Interviewer: What is the target, and where does the antibody sit?

Designer: It is glutaredoxin 2, from a family of small redox proteins. An antibody Fv is modelled against a site spanning its strands, neighbouring helices and loops. All structures and binding effects here are predicted by computation, and none is measured.

Interviewer: The target sequence is: MTRITLISRGGCHLCEVAEQTLDRIAPGDWTRVDVDSSVELQRDYDDRVPVILLDGREHGYWRVEEARLLRDLARQPGEPHL

The starting antibody, numbered sequentially along each chain, is: VH: QVQLVQSGAEVKKPGSSVKVSCKASGGSFSLAPMHWVRQAPGQGLEYLGYIFSLVDMKNYNEKFKGRVTITADKSTSTAYMELSSLRSEDTAVYYCARDKGPQDAYALAYWGQGTMVTVSS VL: DVVMTQSPLSLPVTLGQPASISCRSSQSVVDSDGNSDLYWFQQRPGQSPRRLIYKASNRDSGVPDRFSGSGSGTDFTLKISRVEAEDVGVYYCMQGLYFPFTFGQGTKLEIK

The two are predicted to dock like this:
């Protein structure tokens, strides 16, 4: 189970940097969601991509705040679910 | 503006299960976590768990682990909470509640009307 | 689990007078941004809870300015500057930093 969700867009430089950062600091612990995969995502996130969510709550946008994200991951470990 | 409408009241026998539904409208269903909270008659609020259906992320209060299951159907914008092995102390109003939205994902901004579940012999 | 303790549990108040409700957490609920992840809810008789305050001191849209939240870390207060008849109900604090989210016991506000 991944706790990090990245709302991302193909061909977006900031999105590519954010993906590379997450691969480095949280390998295997994040899920990519394409903002263009639905009208609802486009409507809510529009030009704010990349957006980083932690446990379903917005953690930041445009860049990964590495130290803060790692600190928050350590504070609230996820429980296994069904 | 998000609205949450829950299924109707239920009367159950001990040992059985109940599944409460929560249909969302007026906002993107999968883009904020849906939470479940209960309130026994005359008592306070007790948190059960959540689902973030965008990526099928779930977490349950350990107090209810093994008895509670939270699911969602994105095609109908409906979340479900199922509680098994019911006991009389599970008699309560069950609420769904949702965070405000992607940019203002602060906890429990919108609440359903509640579903009374009565467990009696 | 983080224990949330409210006082008083019963609060009779004269119409038009101020009311104050205390909430204390068993450990700090300050998040990595320095904000307290503390919420206040109002539950009127026969109704669902309604969020009043988020992140300790921020009023939700549509909440009258007579409601205010304050505090940081472990000690928090909800104040009503002039109680009106519609304020009757039970008030809950909740922390949202640590899973599971936990509520205080509730404070029943009544007009005497």

What does heavy-chain L31->V + M57->D do?

Designer: L31 rests against target E40, L41 and D44, and M57 against target R3 and D55. Computed binding drops sharply, leaving no reliable pose. Valine may be too short, and aspartate may repel target D55, but the effects can't be separated.

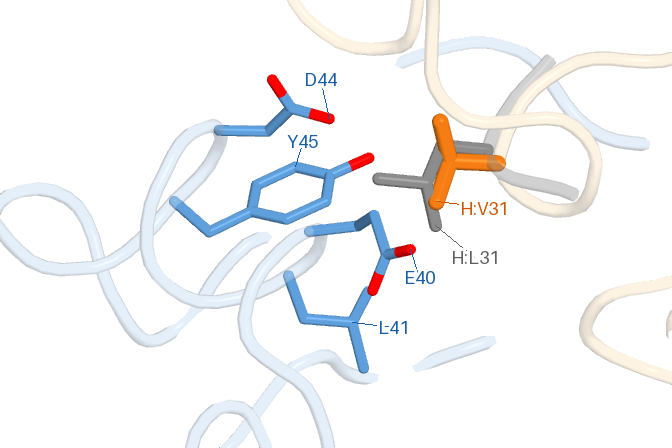
Heavy-chain L31->V is shown with the old side chain gray, the new one orange, and target E40, L41, D44 and Y45 blue. Each close-up shows one of several predicted models, with close polar atoms joined by dashes; the text follows the consensus of the predictions, so the two can differ.

Interviewer: What about light-chain S32->V + D33->P?

Designer: S32 touches target R68 and hydrogen-bonds to target D72, while D33 forms a salt bridge with that arginine. The mutant is predicted to bind far worse and can't be placed confidently. Valine lacks serine's hydroxyl and proline restricts the backbone, so either could upset this loop's fit.

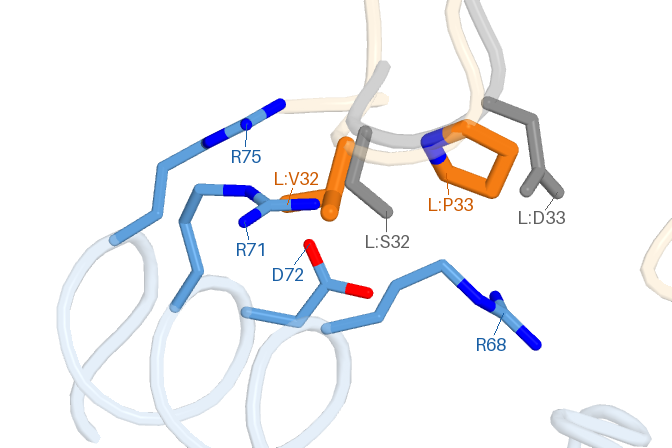
Light-chain S32->V + D33->P is laid onto the earlier pose beside target R68, R71, D72 and R75.

Interviewer: And heavy-chain M57->Y + D99->Y?

Designer: M57 lies against target R3 and D55, and D99 only grazes target R57. The pair is predicted to impair binding. Y57 contacts target M1, T2 and R3 but leaves D55, while Y99 meets target R57 and hydrogen-bonds to the G56 backbone. Contacts appear elsewhere too, so the decline has no obvious cause, though burying two large rings may carry a cost.

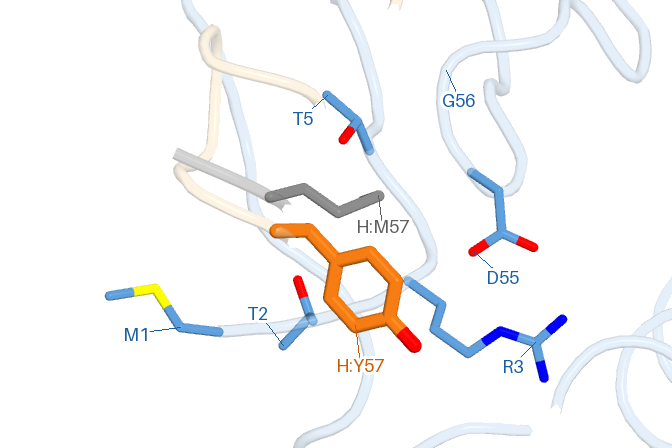
Heavy-chain M57->Y is shown with target M1, T2, R3 and D55.

Interviewer: How does heavy-chain K58->E fare?

Designer: K58 has no lasting contact with the target. Computed binding goes down. E58 brushes target M1, and heavy-chain V55 gains target T5, but heavy-chain M57 loses target R3. Reversing the charge may shift the loop.

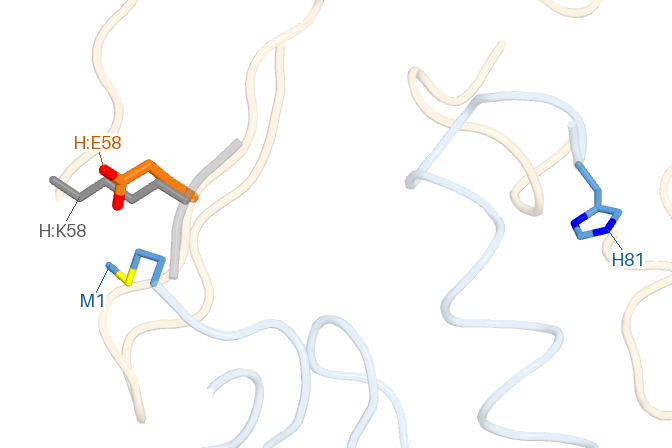
Heavy-chain K58->E is shown with target M1 and H81.

Interviewer: What happens with heavy-chain F52->H + light-chain Y39->Q?

Designer: F52 covers target L53 and G56, while Y39 skims target R57. This is predicted to destabilize the complex greatly, and no dependable pose emerges. Histidine may be too polar for that nonpolar patch, though the light-chain change could contribute.

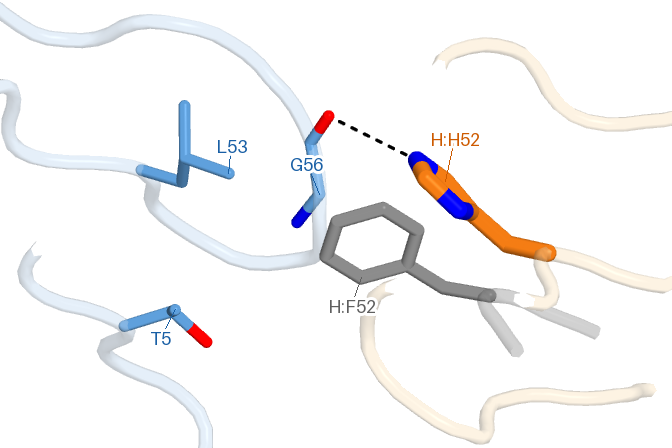
Heavy-chain F52->H is shown with target T5, L53 and G56.

Interviewer: And light-chain Y39->E alone?

Designer: That tyrosine has just its glancing contact with target R57. Computed binding stays about level, so the starting design remains the running best. E39 finds no steady partner: an acid near an arginine doesn't guarantee a salt bridge.

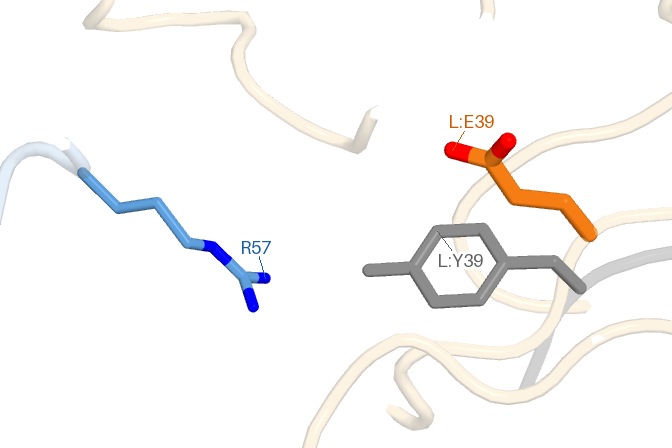
Light-chain Y39->E is shown with target R57.

Interviewer: What does heavy-chain D56->F do?

Designer: D56 makes no persistent target contact. The change is expected to reduce affinity severely, and the mutant has no trustworthy pose. The contacts don't explain this, though an effect on the loop's shape is possible.

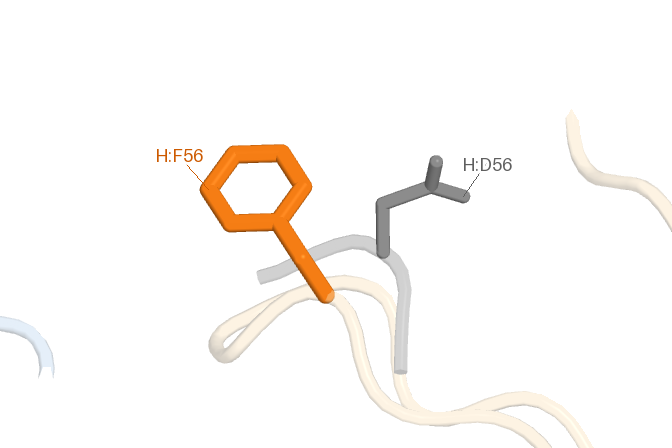
Heavy-chain D56->F is laid onto the earlier pose, with no target residue close enough to draw.

Interviewer: How about light-chain D37->Y + F101->P?

Designer: D37 forms a salt bridge with target R57, which F101 only just reaches. Computed binding falls steeply, with no clear placement for the antibody. Losing the charge pair is a plausible cause, but proline could also distort the light chain's third binding loop.

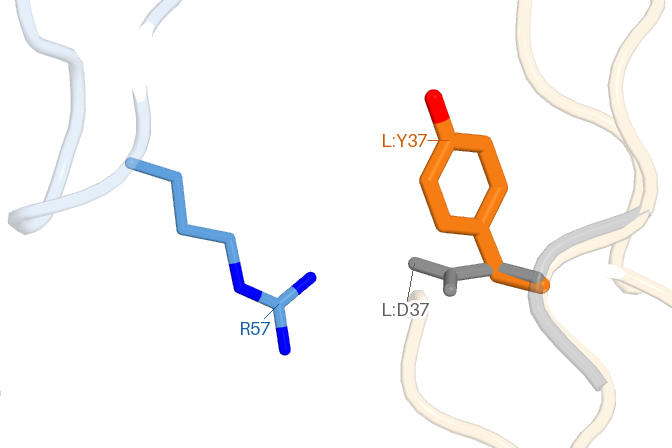
Light-chain D37->Y is laid onto the earlier pose beside target R57.

Interviewer: What about heavy-chain M57->L?

Designer: The methionine sits against target R3 and D55. This mutant is predicted to bind better and becomes the running best. L57 keeps target D55 and touches M1 in place of R3. Leucine is similarly nonpolar but less flexible, so it may settle against this edge at less cost.

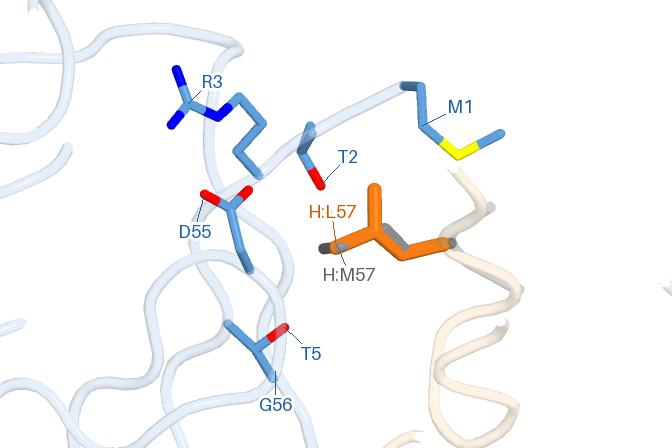
Heavy-chain M57->L is shown with target M1, R3 and D55.

Interviewer: And heavy-chain Q103->R on top of that?

Designer: Q103 touches target D44 and R48 in the starting design, but holds neither steadily in the running best. Computed binding goes up, and the change is carried forward. R103 lies against target R48 despite their like charges. Arginines can stack their flat ends, and nearby target acids may offset the repulsion.

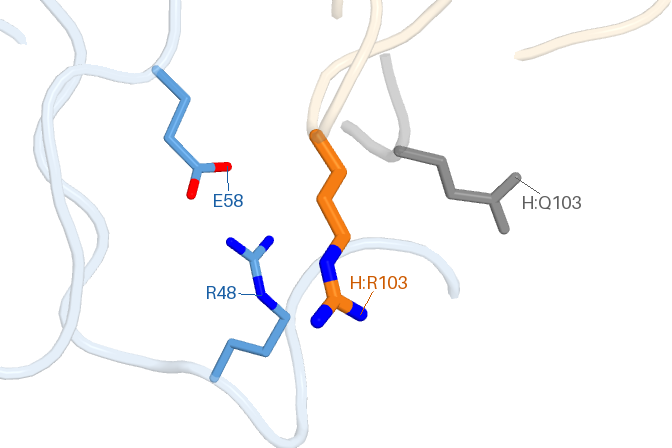
Heavy-chain Q103->R is shown with target R48 and E58.

Interviewer: What comes of heavy-chain F52->I + Y106->D?

Designer: F52 still covers target L53 and G56, and Y106 lightly touches target R57. The pair is predicted to impair binding drastically, leaving the pose uncertain. Glycine exposes backbone that a flat, nonpolar ring may cover especially well. That fits both F52 replacements, although neither is made alone.

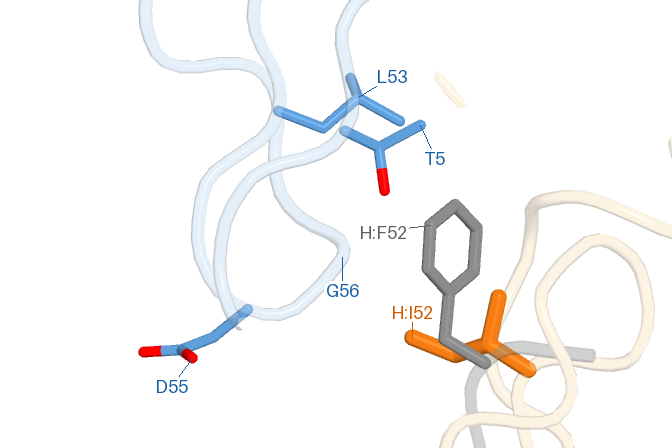
Heavy-chain F52->I is shown with target T5, L53, D55 and G56.

Interviewer: And heavy-chain P33->K + R103->Q?

Designer: P33 rests on target G56, and R103 on target R48. Computed binding is essentially unchanged, so the running best stands. K33 hydrogen-bonds to the backbone of target D55, and Q103 keeps the R48 contact. Heavy-chain P102 trades target D44 and Y45 for L53 and E58. The new bond may compensate for giving up arginine.

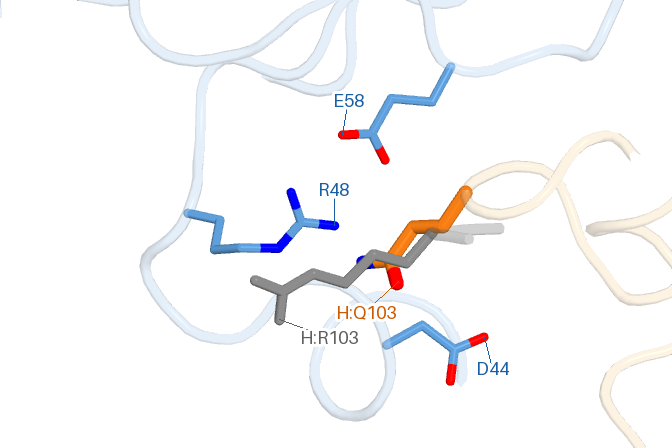
Heavy-chain R103->Q is shown with target D44, R48 and E58.

Interviewer: How does heavy-chain S28->I fare?

Designer: S28 touches target E40 and hydrogen-bonds to target D44. The mutant is predicted to bind worse. I28 still reaches E40 but can't make the bond, and heavy-chain L31 loses its own E40 contact. A small hydroxyl probably suits this acidic helix better than a branched hydrocarbon.

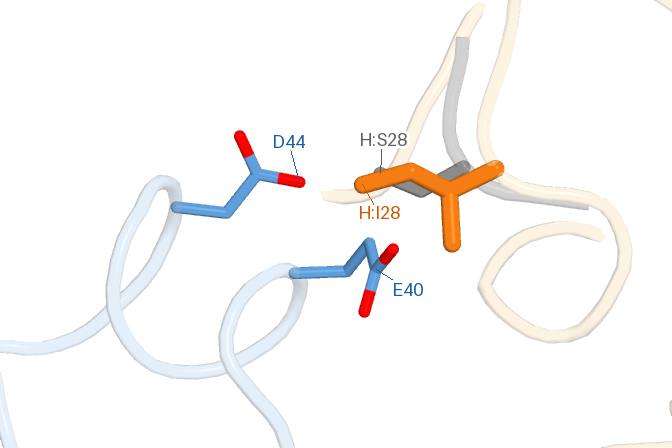
Heavy-chain S28->I is shown with target E40 and D44.

Interviewer: What about heavy-chain P33->N + light-chain D33->N?

Designer: The proline sits on target G56, and the aspartate pairs with target R68. Together the changes are expected to enhance affinity, and both join the running best. Heavy-chain N33 keeps G56 and adds a hydrogen bond to the backbone of target D55, while light-chain N33 merely grazes R68. The backbone of heavy-chain P102 gains a bond to target Y45, though contacts with target E40 and T31 lapse. The new bonds may outweigh the lost salt bridge, but neither change can take sole credit.

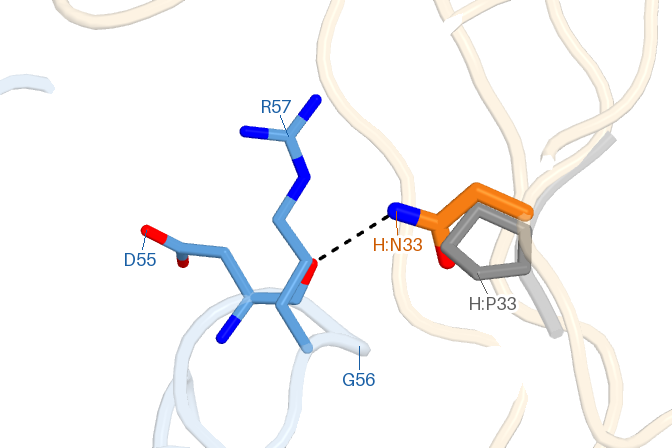
Heavy-chain P33->N is shown with target D55, G56 and R57.

Interviewer: And heavy-chain D56->Y + P102->A?

Designer: D56 now brushes target M1, while P102 touches target D44 and bonds to Y45. Computed binding hardly moves, and neither change is kept. Y56 has no steady partner. A102 meets target L53 and forms a backbone-to-backbone bond with target E58, perhaps an even trade. Since tyrosine is tolerated here, bulk alone seems not to explain the D56->F result.

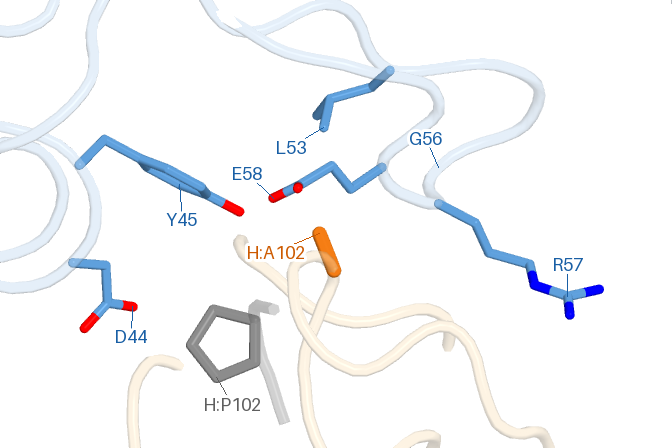
Heavy-chain P102->A is shown with target D44, Y45, L53 and E58.

Interviewer: Which design is best overall?

Designer: The one carrying heavy-chain P33->N + M57->L + Q103->R and light-chain D33->N. It is predicted to bind far better than the start, with a confidently modelled interface. In it, heavy-chain R103 also forms a salt bridge with target D47, and heavy-chain L57 touches target R3 and D55.

Its sequence is: VH: QVQLVQSGAEVKKPGSSVKVSCKASGGSFSLANMHWVRQAPGQGLEYLGYIFSLVDLKNYNEKFKGRVTITADKSTSTAYMELSSLRSEDTAVYYCARDKGPRDAYALAYWGQGTMVTVSS VL: DVVMTQSPLSLPVTLGQPASISCRSSQSVVDSNGNSDLYWFQQRPGQSPRRLIYKASNRDSGVPDRFSGSGSGTDFTLKISRVEAEDVGVYYCMQGLYFPFTFGQGTKLEIK

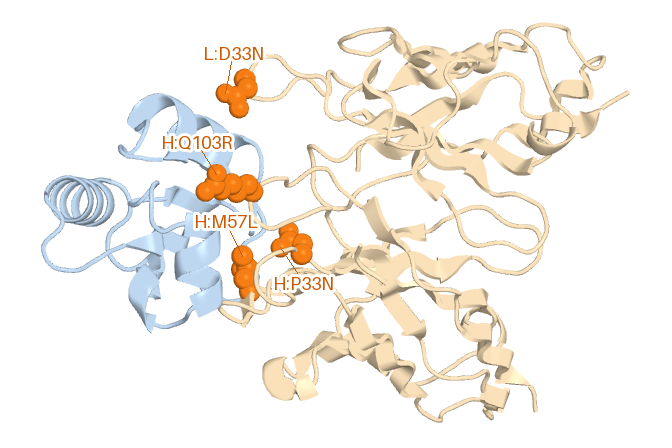
The whole final complex is shown with the target pale blue, the antibody pale orange, and side chains that differ from the start as orange spheres.

Interviewer: So what does this target want from a binder?

Designer: The predictions favor nonpolar cover ringed by polar partners. On the heavy chain, that means phenylalanine at 52 over target L53 and G56, leucines at 31 and 54 around target L41, and leucine at 57 beside target D55. Around them, heavy-chain S28 bonds to target D44, heavy-chain N33 to the target's D55 backbone, and heavy-chain R103 engages target D47 and R48. Light-chain D37 supplies an acid for target R57, and light-chain S32 a hydroxyl for target R68 and D72, while the charge at light-chain 33 appears dispensable.

The predictions argue against heavy-chain S28->I and, less certainly because the changes come in pairs, against replacing heavy-chain L31 or F52, or light-chain S32 or D37. They also disfavor heavy-chain D56->F and K58->E, so a residue with little target contact isn't necessarily free to change.